# Shaping a minibinder for a hydrogenase maturation protease

The starting design is a 67-residue minibinder that lays its second and third helices against a hydrogenase maturation protease from a Hadesarchaea archaeon.

Target: MNKSKLVIGMGNTLLKDEGVGVRCVEYLRSSGLNEGIKLVDGATLGFDLLEEMKGFEKVVIVDAVDMGKEPGYIAGFDAEQILSLSSGKKFSLHEIGLVDVIQVGKRIGYNFSNVRIVGIQPSEVSLGDSLSETVTKKLPALAERVLKEINNQKGE

Starting binder: QDYERIFSRVVGPDDVEDAPAQREFRRLLRALRRRGVSEDEAEELLRWLRDRLRERAAEYVERAAAQ

Co-folded model of the target and the binder:
Amino acid sequence: MNKSKLVIGMGNTLLKDEGVGVRCVEYLRSSGLNEGIKLVDGATLGFDLLEEMKGFEKVVIVDAVDMGKEPGYIAGFDAEQILSLSSGKKFSLHEIGLVDVIQVGKRIGYNFSNVRIVGIQPSEVSLGDSLSETVTKKLPALAERVLKEINNQKGE
Amino acid sequence: QDYERIFSRVVGPDDVEDAPAQREFRRLLRALRRRGVSEDEAEELLRWLRDRLRERAAEYVERAAAQ
């Protein structure tokens, strides 16, 4: 079977740790850890994210998530759980975030039951095109969690 | 469905002054067309996006002013 698994890295690579989702996808690709998985840089997708996810059996979205935990903390969520969290503020005037896409998508009939979100608590959210040292050190652990999520079957 | 007429009614020139905002409105319109969303719901969602972007712009200004 051709690729039925999708990993999308979200975020803003111009705001340090807000780019971690994209950096995680880059890490997976450069490490060759993506057999059977389509990897997508979702930094500029916005609402096109809805179309990008169509046709896949399993989707994992990677993003910086403000969970109120220590920097570098990693956790997985379904779409309903991510909606219930306080959304992290974005510095871009017009950036559409993951929460916005899920809210609109659910209202217009998209199904998110095959979607998991892997979040990492950011350390630094300021102008800059590189991750903080703390989050950089967590990239291998973040990628491992993404691979665990994308390779899990529902109910396992 | 005449989403372009609804868009013109809801979204002012200031709301799409820069390319990022214009791009997101265009993307939302595309999603609405693909789903065949009613004109009333399309208007609600366009107003929601407009208000969301205005809210974020206001938050950004407040943070910059507090610096």

Helix 2 runs past the target's Phe47, Asp48 and Glu51. Helix 3 crosses the target's Val104 and Asp100 and reaches its His94 loop. Below, residues belong to the binder unless assigned to the target. All structures and binding effects here are computed, with nothing tested at the bench.

## Along the two helices

What does E59Y do, given that Glu59 has no steady contact with the target? Predicted binding is about the same, so the starting design remains the running best. Tyr59 finds no partner either, and Glu24 loses its hydrogen bond to the target's Phe47 backbone.

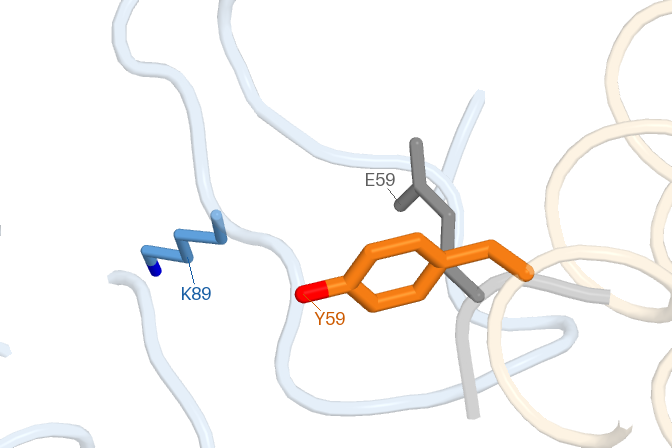
E59Y near target Lys89, with the old side chain gray, the new one orange and target residues blue. Here and below, any dashes link polar atoms that lie close in one sampled model; the text goes by what most predictions agree on, which may be fewer bonds.

How does E24R/R52K/R63Y fare? Glu24 bonds to the target's Phe47 backbone, Arg52 forms a salt bridge with its Asp100, and Arg63 rests on its Phe91. Computed binding drops sharply, and no reliable pose emerges. Disturbed polar contacts may be responsible, but no mutation is isolated.

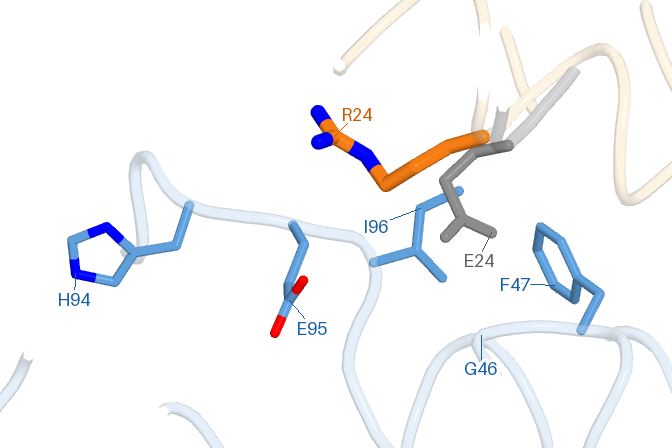
E24R beside target Phe47, His94 and Ile96.

What follows from L49I/E59D, where Leu49 touches target Phe47 and Ile96 and Glu59 is unpartnered? The candidate underperforms in silico, and its placement is uncertain. Isoleucine branches closer to the backbone and may fit this patch less well, though aspartate, a poor helix former, could also contribute.

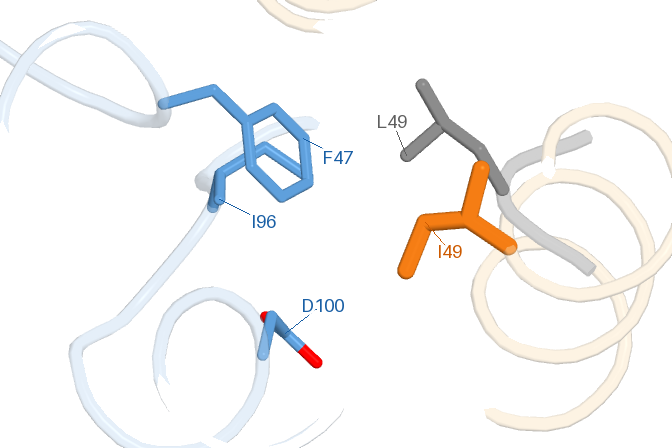
L49I with target Phe47, Ile96 and Asp100.

What about D18V/A21R? Asp18 hydrogen-bonds to target His94 from a loop, while Ala21 has no lasting contact. The modelled interaction gets much weaker, without a dependable pose. Either the missing carboxylate or the added bulk and charge could explain it.

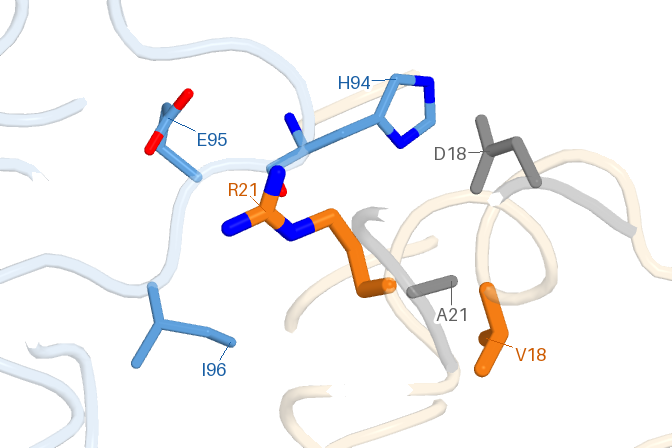
D18V/A21R near target His94, Glu95 and Ile96.

Does R35Q matter, when Arg35 bonds to the backbone of target Ile108 and Gly109? Computed binding hardly moves, and the mutation is not kept. Gln35 retains the bond to target Ile108 and the packing against its Ile108 and Tyr110, suggesting that the charge is dispensable.

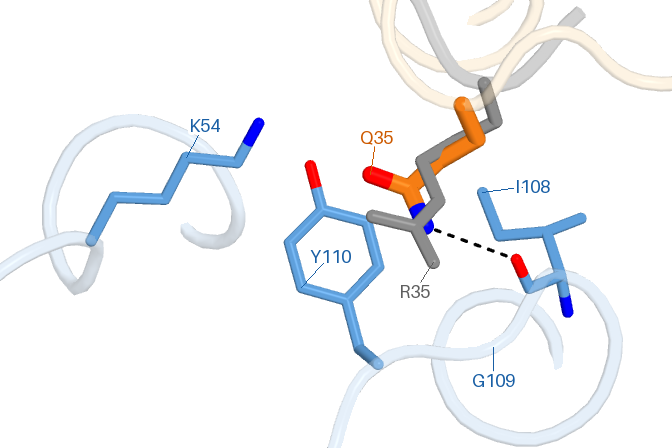
R35Q beside target Ile108, Gly109 and Tyr110.

What happens with R27E/L32S/R34P? Arg27 pairs with the target's Asp48 and bonds to its Thr44 and Leu45 backbone, Leu32 grazes its Ile108, and Arg34 pairs with its Glu51. Predicted binding is far weaker, with no trustworthy pose. Glutamate facing an acid and proline within a helix are both plausible causes.

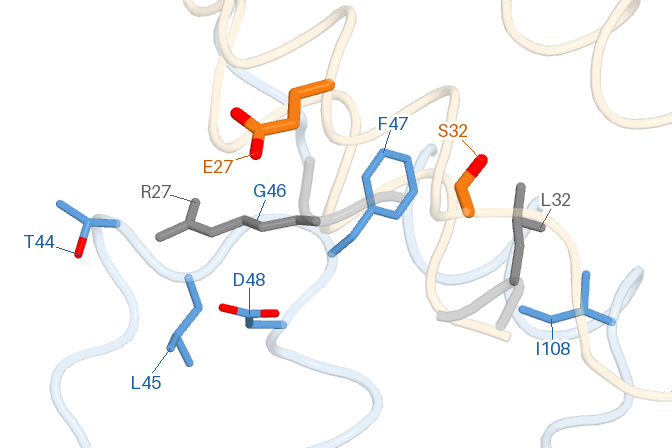
R27E/L32S overlaid on the running best's pose, near target Thr44, Asp48 and Ile108.

How does R30I/L53R/Y60M compare? Arg30 pairs with the target's Asp48, Leu53 brushes its His94 loop, and Tyr60 lies against its Phe91 and Leu93. This candidate underperforms badly in silico and cannot be placed reliably. Removing a salt bridge, adding charge by the loop and losing an aromatic ring may each contribute.

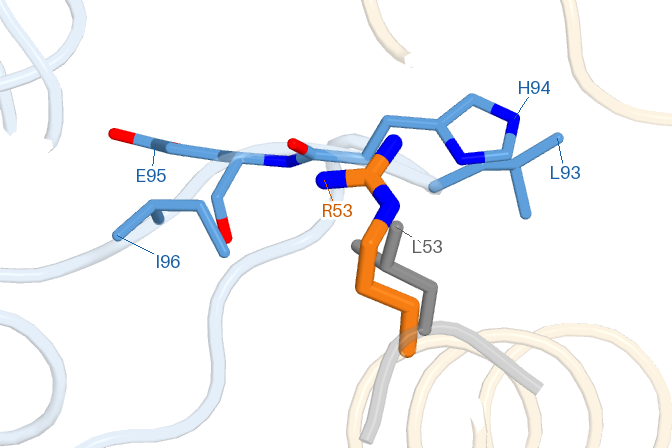
L53R overlaid on the running best's pose, beside target Leu93, His94 and Ile96.

What comes of L28I/E44D/A57S? Leu28 touches the target's Phe47, Glu44 pairs with its Arg107, and Ala57 just reaches its Leu93. Computed binding goes down steeply, leaving the pose unresolved. All three replacements favor helices less, so chemically similar residues may still unsettle the fold.

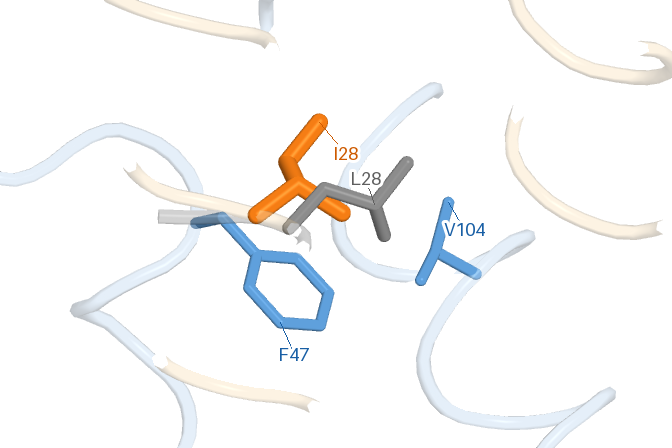
L28I with target Phe47 and Val104.

And L45Y, where Leu45 sits against target Val104 and Arg107? The modelled interaction weakens greatly. No credible pose is available to show why, but tyrosine may be too large or too polar for this spot against the target helix.

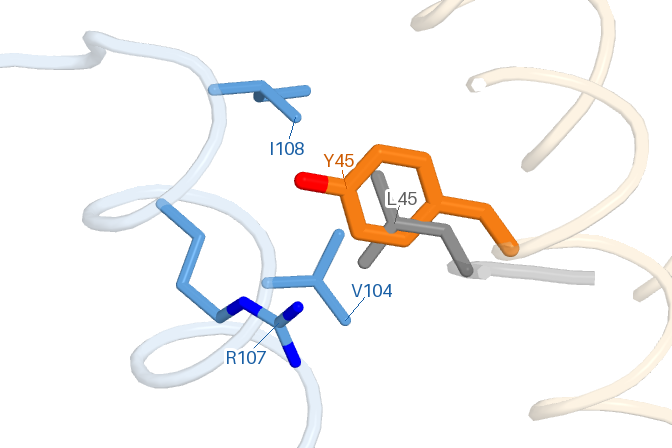
L45Y beside target Val104, Arg107 and Ile108.

## The target's His94 loop and Ile108 edge

What does R56I do, given that Arg56 bonds to the target's Glu95 backbone and pairs with its Asp100? Predicted binding is stronger, and this becomes the running best. Ile56 lies against target His94 and Glu95. Leu53 now meets target Ile96 and Tyr60 meets target His94, which Asp18 and Pro20 release. Closer packing of helix 3 on the loop apparently outweighs the lost polar contacts.

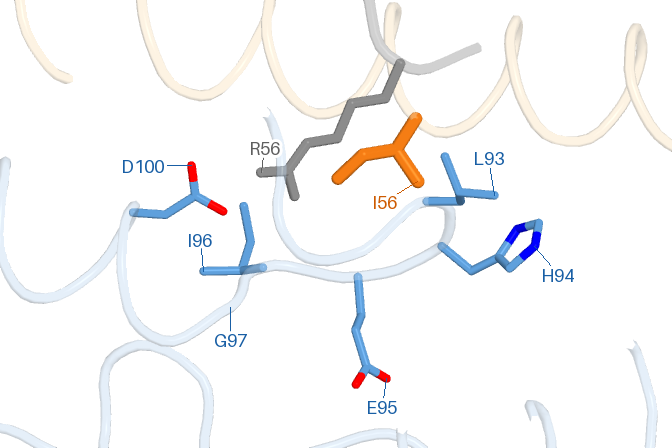
R56I with target His94, Glu95, Ile96 and Asp100.

How does R30N/V37D fare, when Arg30 pairs with target Asp48 and Val37 touches target Ile108? Computed binding falls far below that of the running best, with no settled pose. Asparagine cannot form the salt bridge, and aspartate is a poor neighbor for a hydrophobic side chain, so either could be responsible.

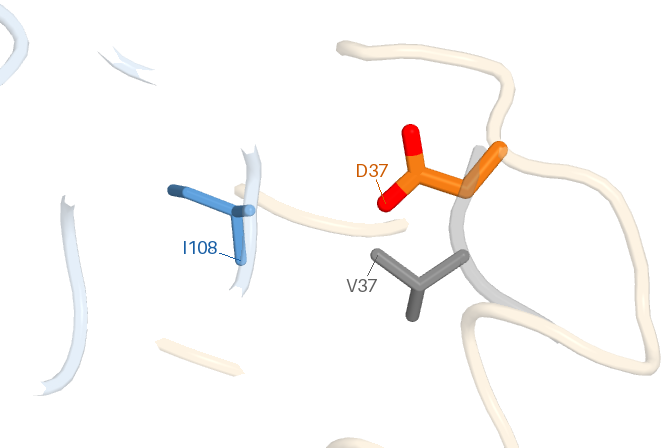
V37D beside target Ile108.

What about Y60W/R63L? In the running best, Tyr60 rests on target His94, while Arg63 hydrogen-bonds to that histidine and the target's Val125 backbone. The modelled interaction gets much stronger, and both mutations are carried forward. Trp60 contacts target Leu14 and His94 and bonds to the latter's backbone, while Leu63 meets target Leu127. Arg52 also gains bonds to the target loop's backbone. The pair probably covers this largely hydrophobic patch better, though their shares cannot be separated.

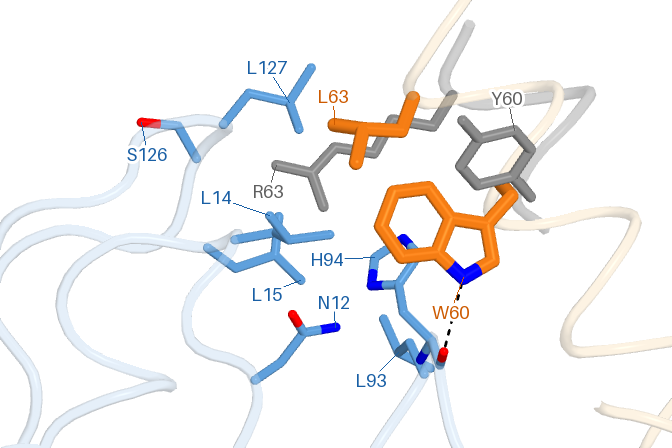
Y60W/R63L among target Leu14, Leu15, His94 and Leu127.

Does A31V/R34Q change anything? Ala31 skims the target's Leu50, Ile108 and Tyr110, and Arg34 pairs with its Glu51 close to its like-charged Lys54. Predicted binding is essentially unchanged, and the running best stands. Val31 contacts target Leu50 and Tyr110, and Gln34 bonds to target Lys54, perhaps offsetting the lost salt bridge and some lost packing nearby.

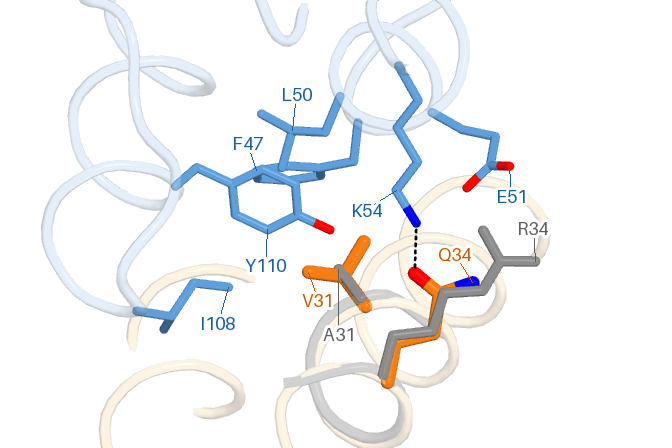
A31V/R34Q near target Leu50, Glu51, Lys54 and Tyr110.

What happens with I56E, where Ile56 covers target His94, Glu95 and Ile96? The candidate underperforms by a wide margin in silico. The pose shifts, and Glu56 only grazes target Glu95. Lost packing and repulsion from the target's Glu95 and Asp100 are likely reasons, consistent with isoleucine also doing better than charged arginine here.

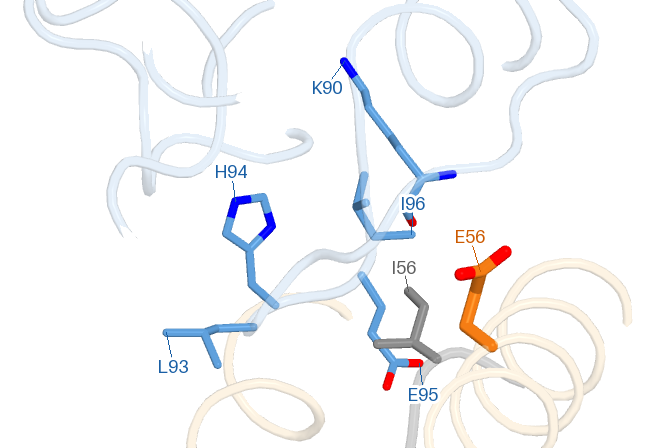
I56E beside target His94, Glu95 and Ile96.

## Around the target's Phe47 and Asp48

How does R27Q/L63F compare? Arg27 still pairs with the target's Asp48 and bonds to its Thr44 and Leu45 backbone, while Leu63 touches its Leu127. Computed binding stays about level, and neither mutation is kept from this candidate. Gln27 trades the salt bridge for a bond to the target's Phe47 backbone, and Phe63 spreads onto target Leu15 and His94, among others. Glu24 and Arg52 lose backbone bonds, which may cancel the gains.

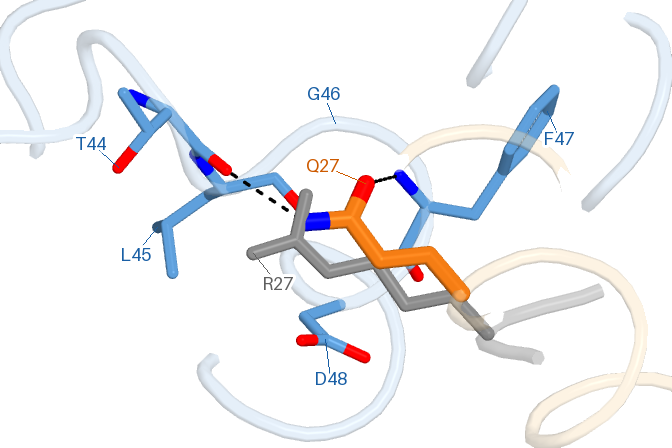
R27Q with target Thr44, Leu45, Phe47 and Asp48.

What comes of R27Q/L28E/I56F? Arg27 holds those same contacts, Leu28 lightly touches target Phe47 and Val104, and Ile56 lies on the target's His94 loop. Predicted binding is much weaker, and the binder has no clear placement. Since Gln27 is tolerated in the previous candidate, suspicion falls on the charge at position 28 or the bulky ring at 56.

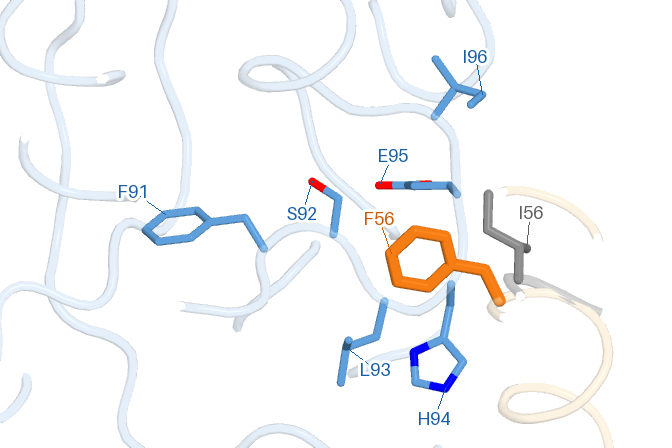
I56F overlaid on the running best's pose, near target His94, Glu95 and Ile96.

And E24A/R27V/R30M? Glu24 and Arg27 bond to the target backbone between Thr44 and Phe47, and both arginines pair with target Asp48. The modelled interaction gets far weaker. Val27 still touches target Phe47 and Asp48, but Ala24 scarcely reaches the target and Met30 has no steady partner. Losing this polar network probably costs more than a new salt bridge from Arg23 to target Asp48 restores.

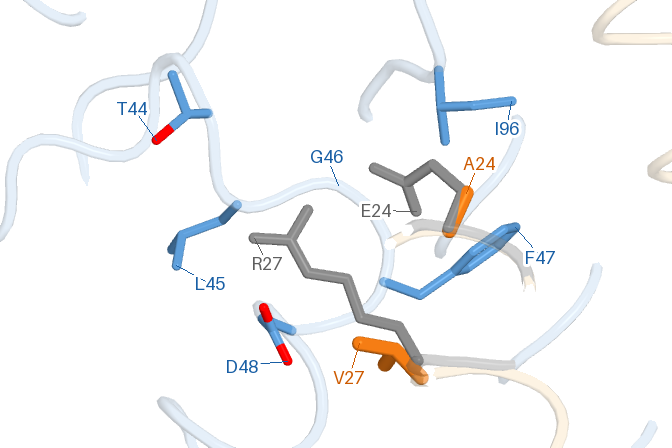
E24A/R27V beside target Thr44, Phe47, Asp48 and Ile96.

What does R27Q/E41L/E59A do? Arg27 engages the target's Asp48 and nearby backbone, Glu41 pairs with its Arg107, and Glu59 now touches its Leu93 and makes a backbone bond with its His94. The candidate outperforms the running best in silico and replaces it. Gln27 bonds to the backbone of target Thr44, Leu45 and Phe47, while Glu24 loses its bond there. Leu41 lies along target Arg107, Ala59 rests on target His94, and Trp60 reaches target Leu15. Better packing may explain the gain, but no single mutation can claim it.

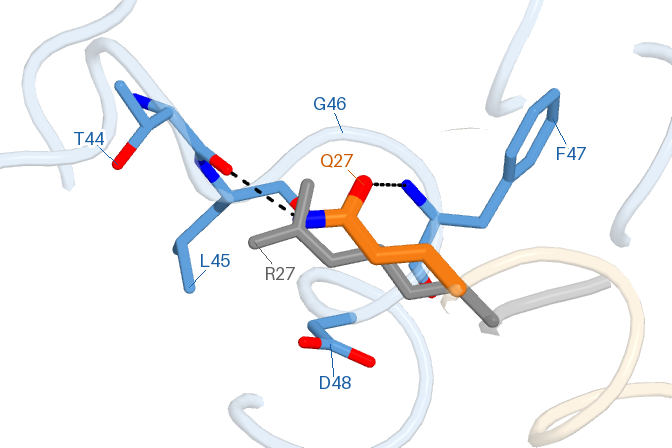
R27Q near target Thr44, Leu45, Phe47 and Asp48.

## The whole interface

The best design overall carries R27Q/E41L/R56I/E59A/Y60W/R63L, and its predicted binding is far stronger than the starting design's, with a confidently modelled interface.

Final binder: QDYERIFSRVVGPDDVEDAPAQREFRQLLRALRRRGVSEDLAEELLRWLRDRLREIAAAWVELAAAQ

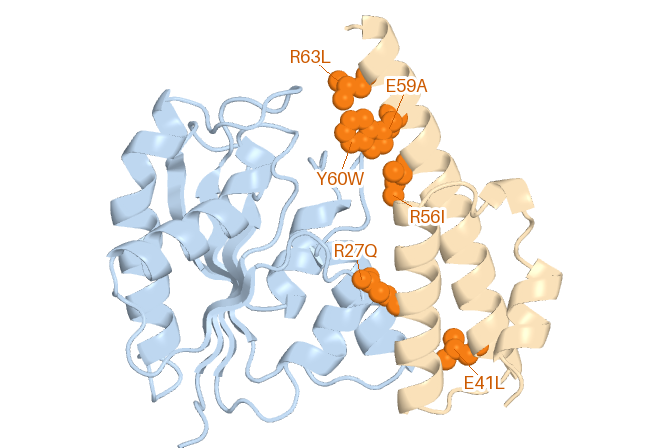
The final complex, with the target pale blue, the binder pale orange and the mutated side chains as orange spheres.

The predictions favor a hydrophobic center, with Leu28, Leu45, Trp48 and Leu49 covering the target's Phe47, Ile96 and Val104. Along the target's His94 loop and its Leu15 and Leu127, they favor isoleucine at 56 and tryptophan at 60 together with a hydrophobic residue at 63.

Around that center, the favored designs keep polar partners: glutamine or arginine at 27 to bond with the target backbone, and Arg30, Glu44 and Arg52 opposite target Asp48, Arg107 and Asp100. Support for these comes from contacts and combined mutations only. Position 35 accepts arginine or glutamine.

The predictions argue most directly against tyrosine at 45 and glutamate at 56. With less certainty, they also discourage acids at 27, 28 and 37, proline within helix 2, and stripping away the polar contacts around the target's Asp48.